An exposed strand edge poses a particular chemical problem: its backbone needs hydrogen-bond partners in the right register, while the side chains around it need a complementary surface. The target here, a thioesterase domain-containing protein from unclassified Betaproteobacteria, presents such an edge beside a helix.

Target sequence: MQLKPLPGAQEFSWPIRVYYQHTDAGGMVFHGKYLDFMEAARAEMLQSLGFDLGEMMRRDRVIFVVHTLQITYHKPALLNDLLAVTARTVEVRRARLVMEQQVRRDEEILVSAGLTLACLQGETRQPIAVPRALATKLQEQT

The starting minibinder, 78 residues long: GKEYFLTLKLKGVIVTKENFDEIEKEAKERYKKAIKEYEEAGDPNAEMLKNFAEFQLKEMREKHEKTGSPFQFPILDN

The two are predicted to dock like this:
Amino acid sequence: MQLKPLPGAQEFSWPIRVYYQHTDAGGMVFHGKYLDFMEAARAEMLQSLGFDLGEMMRRDRVIFVVHTLQITYHKPALLNDLLAVTARTVEVRRARLVMEQQVRRDEEILVSAGLTLACLQGETRQPIAVPRALATKLQEQT
Amino acid sequence: GKEYFLTLKLKGVIVTKENFDEIEKEAKERYKKAIKEYEEAGDPNAEMLKNFAEFQLKEMREKHEKTGSPFQFPILDN
């Protein structure tokens, strides 16, 4: 049985074109570069929900950092590929976000990851609650 | 296309001017140990892990040299 996504349950996706700067001499994306792609997709997901990371850090004194990340490399991305980098919130905890991300070329999954973000006070680096407005919006998408 | 099946666990660390040498040493030791384990097991992904480690250590050093502020960086978790 195939489940249909509910309205508003759409997985966020961000397009990234692979350029020379992303690749080794063989034209394959450096394995570590996928971490940067995934970080960019998370930032764009927050922006799409109305949350500017710079404003959050400056005005709200809130930052998000990767606490843990498990990443699996299946197939390489190549020069000039147009990638879809996804970001999906799996769970919203008080001071943590559990997320899943994929790097796709068309329907092909190249890299997949599970991660936990910690929400920290920017100056003390102590855990603090995910801002309520953001937590509500992320929970509506789980 | 070439297919891989390499899974890595990483942890975020806060890198500062004061702790960079210690963090770099720890990260290098963690990668060296993991690479040795892959090689001893005959795991074909040992070369991929070497490339990942080289890239990550270079990126961390470059960010350290270019910024004067603390920054978050993922290193191998083991």
């Amino acid at each position: 049985m195939q489940l249909k996504p509910l309205p508003g349950a759409q997985e966020f996706s961000w397009p990234i074109r692979v350029y020379y700067q992303h690749t080794d001499a063989g034209g394959m994306v450096f394995h570590g570069k996928y971490l940067d792609f995934m970080e960019a997709a998370r930032a764009e997901m927050l922006q799409s929900l109305g949350f500017d990371l710079g404003e959050m850090m400056r005005r709200d004194r809130v930052i998000f950092v990767v606490h843990t990340l498990q990443i699996t490399y299946h197939k390489p991305a190549l020069l000039n590929d147009l990638l879809a980098v996804t970001a999906r919130t799996v769970e919203v905890r008080r001071a943590r976000l559990v997320m899943e991300q994929q790097v796709r070329r068309d329907e092909e999954i190249l890299v997949s990851a599970g991660l936990t973000l910690a929400c920290l006070q920017g100056e003390t680096r102590q855990p603090i609650a995910v801002p309520r407005a953001l937590a509500t919006k992320l929970q509506e998408q789980t | 296309g070439k297919e891989y099946f390499l899974t890595l666990k990483l942890k975020g660390v806060i890198v500062t001017k004061e702790n960079f040498d210690e963090i770099e040493k720890e990260a290098k030791e963690r990668y060296k140990k993991a690479i040795k384990e892959y090689e001893e097991a005959g795991d074909p992904n040992a070369e991929m892990l070497k490339n990942f480690a080289e890239f990550q250590l270079k990126e961390m050093r470059e960010k350290h040299e270019k910024t004067g502020s603390p920054f978050q960086f993922p290193i191998l978790d083991n």

All structures and binding outcomes here come from a computer model's assessment of each variant's interface, not from measurement.

The binder's first strand pairs with target residues H67 to Y73, its second helix lies against target F30 to L35, and its second strand reaches target V65 and V66. Each candidate makes changes to the running best binder, initially this starting design.

## Candidate 1: Q56V

Binder Q56, in the second helix, only grazes target G32 and L35. Does Q56V do anything to predicted binding at all?

Yes, it weakens it. Valine grazes the same residues, while the binder's N-terminal loop loses packing against target K75 and P76. The local contacts do not explain the loss.

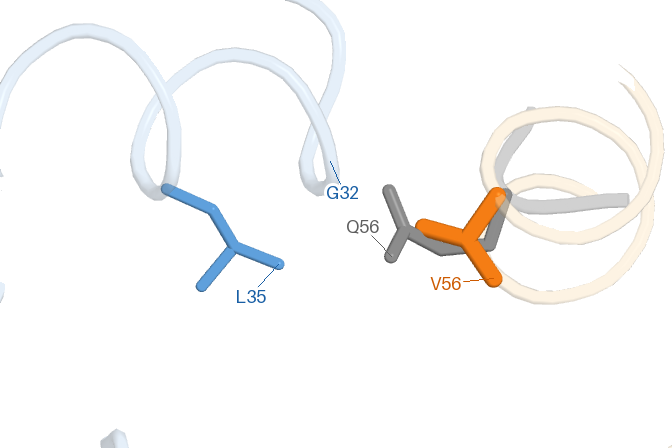
Q56V beside target G32 and L35, with the old side chain gray, the new one orange and target residues blue. These views use one predicted model apiece and draw its polar contacts as dashes; a bond that most other predictions lack is treated as absent in the text.

## Candidate 2: Y4W

Binder Y4, in the N-terminal loop, shares a backbone hydrogen bond with target H74 and rests on target P76. Is Y4W expected to enhance or reduce affinity?

It is expected to do neither. Tryptophan keeps the bond and spreads over target M28, H31 and Y73 through P76. Extra contact here brings no evident gain, and the change is set aside.

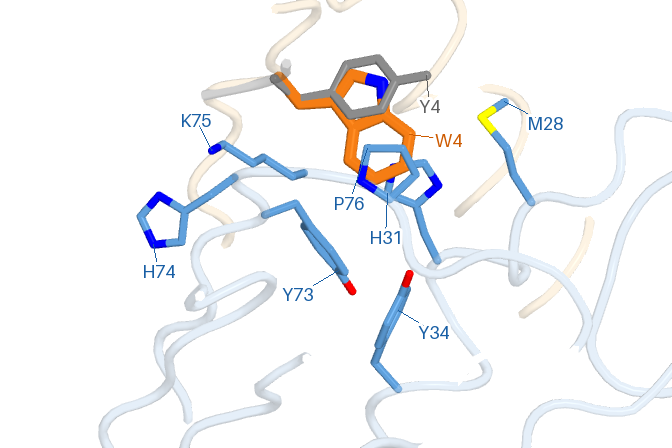
Y4W with target M28, H31 and Y73 through P76.

## Candidate 3: L8F

Binder L8, in the first strand, pairs its backbone with target I71. Could L8F cost the binder some of its grip?

Yes, the predicted grip loosens. The ring meets target I71 and Y73, but binder L6 loses its packing on target Y73, and binder Y4 on target P76. The larger side chain may displace its neighbors.

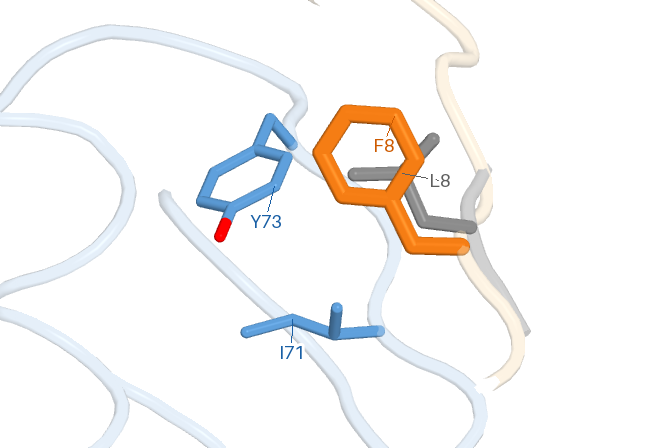
L8F beside target I71 and Y73.

## Candidate 4: L8R + P74R

Binder L8 pairs with target I71, and binder P74, in the second strand, skims target L35. Does L8R + P74R impair binding?

Yes, predicted binding is severely impaired, and the binder cannot be placed reliably. Charges near hydrophobic side chains are a plausible cause, though neither arginine can be singled out.

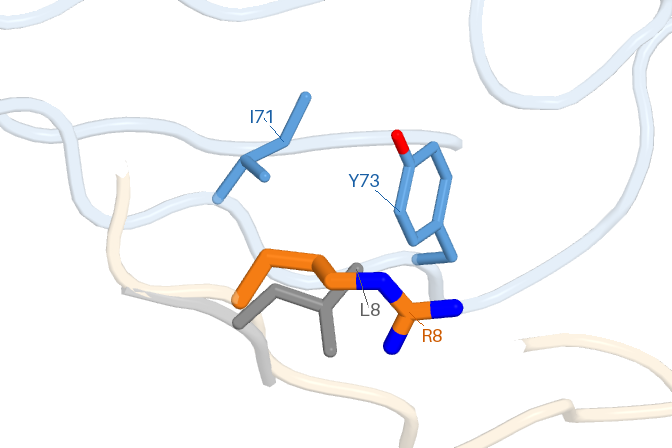
L8R with target I71 and Y73.

## Candidate 5: F52Y + Q72L

Binder F52, in the second helix, nestles against target H31, G32, L35 and Y73. Binder Q72, in the second strand, touches target V65 and V66 and hydrogen-bonds to the latter's backbone. Is binding with F52Y + Q72L stronger or weaker?

Much weaker, the model predicts, with no trustworthy bound arrangement. Burying a hydroxyl, removing a hydrogen-bonding amide, or both could be responsible.

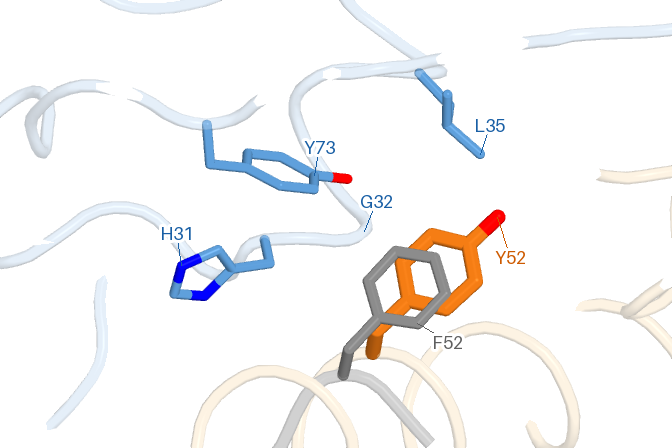
F52Y among target H31, G32, L35 and Y73.

## Candidate 6: T7W

Binder T7, in the first strand, touches target Q70 and hydrogen-bonds to target T72. Does T7W affect how the binder binds?

It seems to: modelled binding weakens. Tryptophan lies on target T72 without the hydrogen bond. Binder E3 also loses its salt bridge to target K75, and binder Y4 its backbone bond to target H74. A small polar residue probably suits these polar neighbors better.

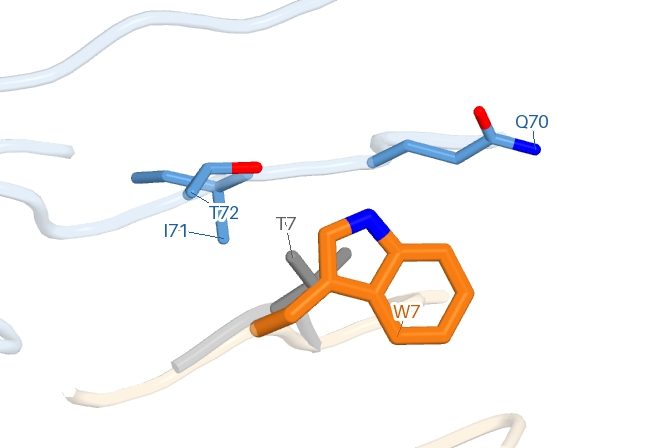
T7W opposite target Q70, I71 and T72.

## Candidate 7: Y4L + L8P

Binder Y4 and L8 make backbone hydrogen bonds to target H74 and I71, respectively. Does Y4L + L8P do anything to binding?

Yes, it greatly weakens predicted binding, leaving the binder's placement uncertain. Proline lacks a backbone NH and likely disrupts strand pairing, although Y4L may contribute.

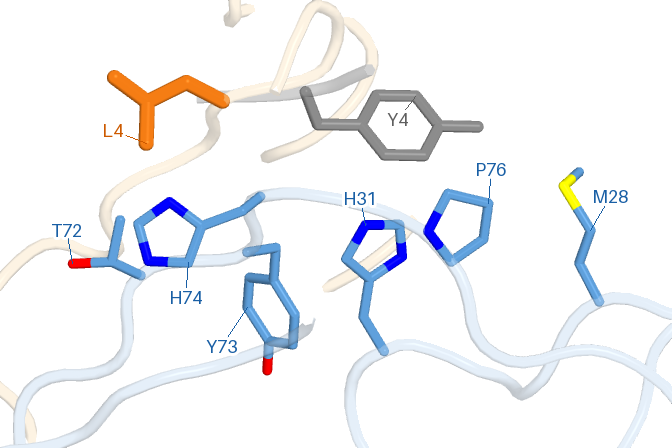
Y4L near target Y73, H74 and P76.

## Candidate 8: L6M + P74L

Binder L6, in the first strand, meets target Y73 through both backbone and side chain, while binder P74 hardly reaches target L35. Is L6M + P74L expected to be affinity-enhancing or affinity-reducing?

Strongly enhancing, by prediction, and this becomes the running best. Binder M6 keeps the same contacts, and binder L74 settles against target L35 and V66. Binder I14 gains contact with target R125, and binder Q72 moves its hydrogen bond from target V66 to F64. Filling a hydrophobic gap is a likely explanation, but this pair alone cannot apportion credit.

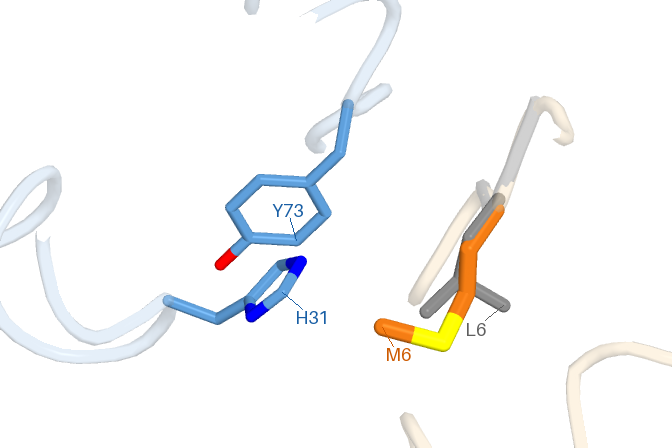
L6M beside target H31 and Y73.

## Candidate 9: L8M + F52Y

In the running best, binder L8 pairs with target I71 and touches target Y73; binder F52 covers target H31, G32 and L35. Could L8M + F52Y cost some grip?

Yes, the modelled grip loosens. Methionine adds packing against target I71, while tyrosine loses target L35. Either the longer chain or the added hydroxyl may fit poorly.

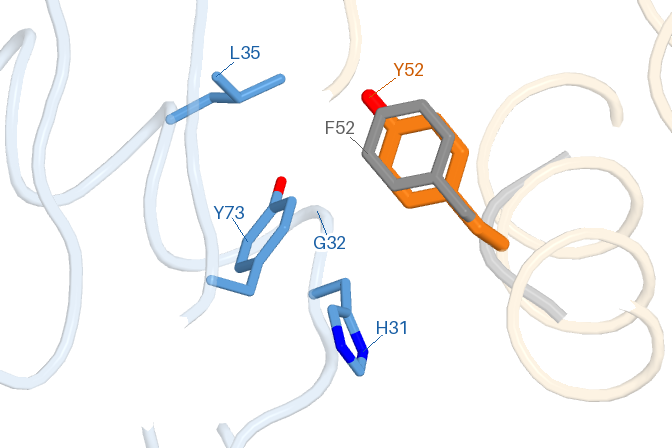
F52Y with target H31, G32, L35 and Y73.

## Candidate 10: K9M + K11E

In the first strand, binder K9 leans on target Q70, and binder K11 brushes target H67 and T68. Does K9M + K11E impair binding?

No, predicted binding is left intact, and the running best stands. Both replacements keep the same contacts, suggesting that neither positive charge is essential.

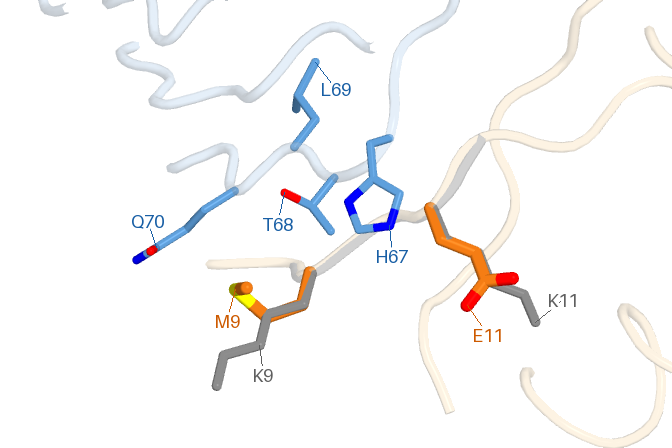
K9M + K11E along target H67 through Q70.

## Candidate 11: M6L + L74Y

Binder M6 contacts target Y73, and binder L74 covers target L35 and V66. Which word fits predicted binding with M6L + L74Y: stronger or weaker?

Neither; it is about equal, and the pair is not kept. Both positions retain their partners. Since position 6 is back to its starting leucine, replacing binder P74 appears sufficient for the earlier gain.

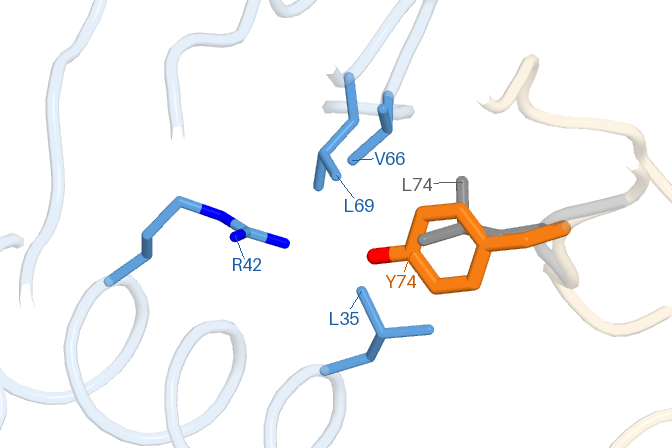
L74Y among target L35, R42, V66 and L69.

## Candidate 12: I14R

Binder I14, in the first strand, sits against target V65 and R125. Does I14R affect predicted binding?

It doesn't appear to, so isoleucine stays. Arginine still touches target R125 despite their like charges. Flexible side chains and nearby water may soften the repulsion.

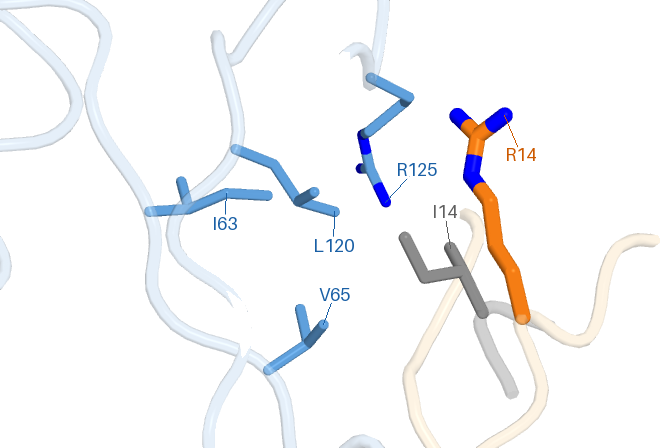
I14R near target V65 and R125.

## Candidate 13: F52M

Binder F52 lies over target H31, G32 and L35. Does F52M do anything to binding at all?

Not really; it is predicted to be neutral and is not adopted. Methionine keeps target H31 and trades the other contacts for target Y73. A nonpolar side chain seems adequate here even without a ring.

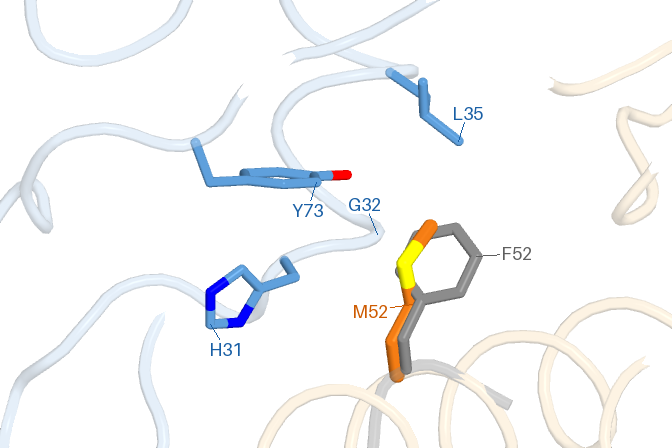
F52M among target H31, G32, L35 and Y73.

## Candidate 14: M6L + L74I

Binder M6 rests on target Y73, and binder L74 on target L35 and V66. Is M6L + L74I expected to raise or lower affinity?

It is expected to do neither, leaving the running best in place. Those contacts persist, and binder L10 adds packing against target L69 and I71. Position 74 apparently accepts several shapes that cover this hydrophobic patch.

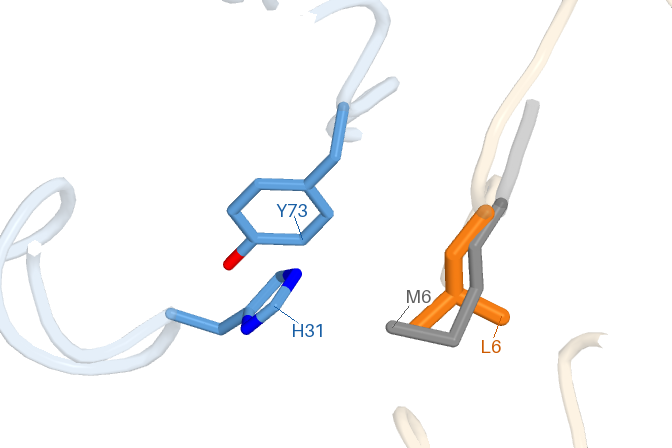
M6L beside target H31 and Y73.

## Candidate 15: L8F + P70K

Binder L8 contacts target I71 and Y73, while binder P70, in a loop, grazes target R125. Could L8F + P70K loosen the binder's grip?

Yes, the predicted grip loosens sharply. With phenylalanine present, binder position 6 again loses its packing on target Y73, and lysine brings a like charge near target R125. L8F is unfavorable alone in the starting design, and repulsion may add to the cost.

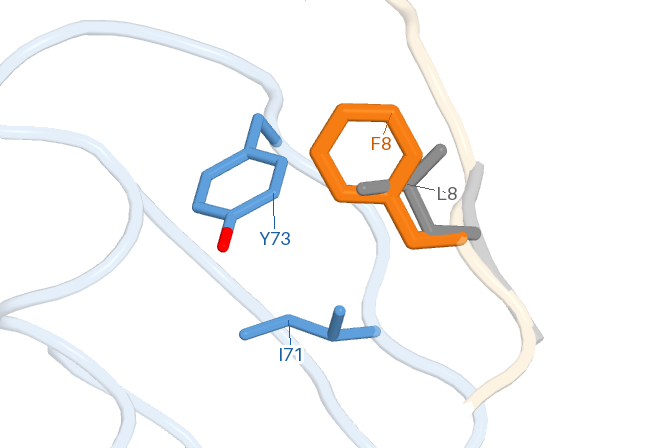
L8F with target I71 and Y73.

## Candidate 16: M6I + G12V

Binder M6 contacts target Y73, and binder G12, also in the first strand, makes backbone bonds to target V66 and H67. Does M6I + G12V impair binding?

Yes, computed binding suffers greatly. Isoleucine preserves the contacts at position 6. Valine presses on target H67 and loses the bond to target V66, while binder L10 and F52 lose their packing on target L35. Crowding at the former glycine is plausible, but the changes are not tested separately.

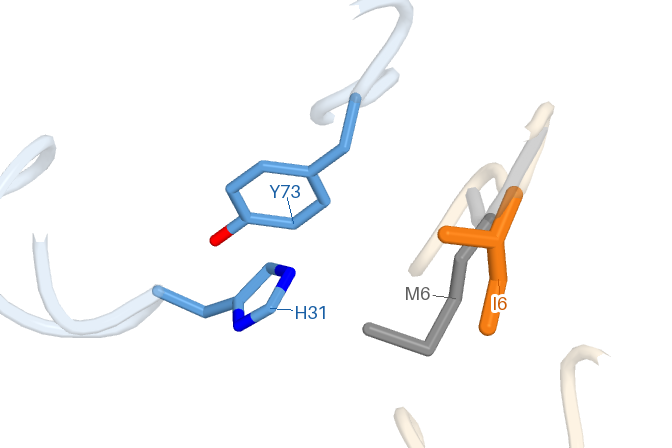
M6I beside target H31 and Y73.

## Candidate 17: Y4F + L10R

Binder Y4 now only skims target Y73 and H74. Binder L10, in the first strand, touches target L35 and pairs with target L69. Is binding with Y4F + L10R stronger or weaker?

Weaker, in the prediction. Phenylalanine remains peripheral. Arginine keeps the backbone bond and lies along target L69, but neither it nor binder F52 packs against target L35. Charge in this hydrophobic area is the likelier cause, though unproven.

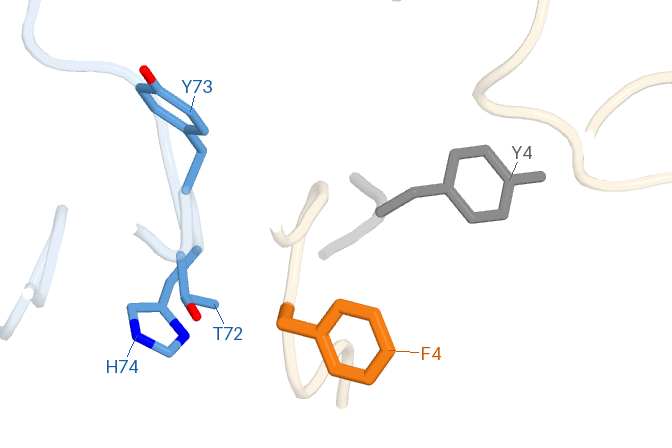
Y4F near target T72, Y73 and H74, with the old binder overlaid on the new pose.

## Candidate 18: F5D

Binder F5, in the N-terminal loop, rests against target T72 and H74. Does F5D affect how the binder binds?

It seems to: predicted binding improves, and this becomes the running best. Aspartate keeps both contacts and adds a hydrogen bond to target H74. A carboxylate probably complements these polar residues better than a phenyl ring.

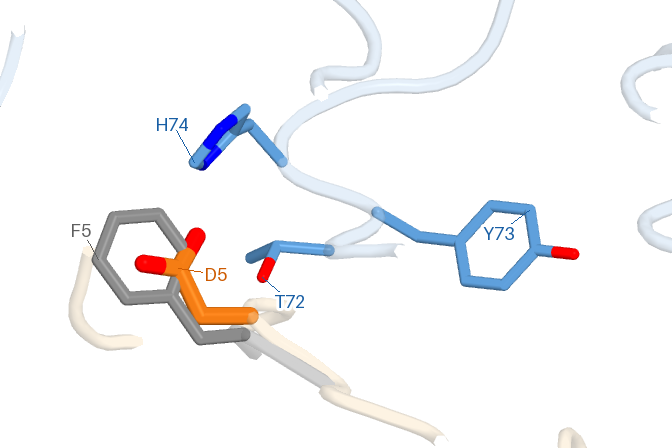
F5D beside target T72, Y73 and H74.

## What this target wants

The overall best carries F5D + L6M + P74L and is predicted to bind far better than the starting design.

Final sequence: GKEYDMTLKLKGVIVTKENFDEIEKEAKERYKKAIKEYEEAGDPNAEMLKNFAEFQLKEMREKHEKTGSPFQFLILDN

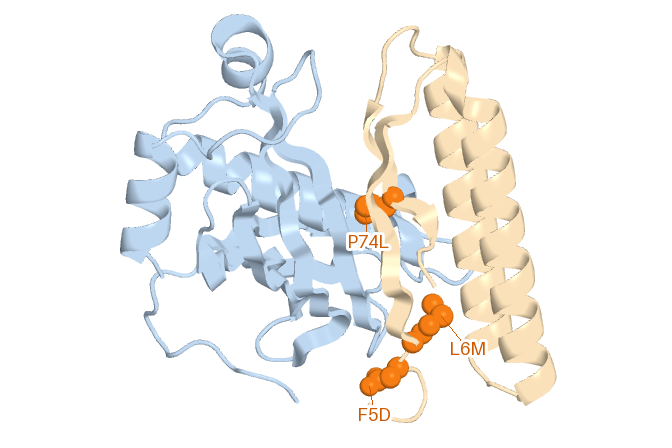
The final complex, with the target pale blue, the binder pale orange and side chains that differ from the start as orange spheres.

The predictions favor an unbroken binder strand whose positions 6, 8, 10 and 12 pair with target Y73, I71, L69 and H67. They favor leucine or methionine at 6 and leucine at 8; paired changes also suggest keeping leucine at 10 and glycine at 12.

Beside that strand, they favor hydrophobic cover: leucine, isoleucine or tyrosine rather than proline at binder position 74, over target L35 and V66, and phenylalanine or methionine at binder position 52, against target H31. Facing target T72 and H74, they prefer small hydrogen-bonding residues such as binder T7 and D5. Binder positions 4, 9, 11 and 14 appear more forgiving.

The predictions argue against bulky rings at binder positions 7 and 8. Less certainly, because the evidence comes from paired changes, they also disfavor proline in the pairing strand, arginine in the hydrophobic center, tyrosine at 52 and a branched side chain at 12.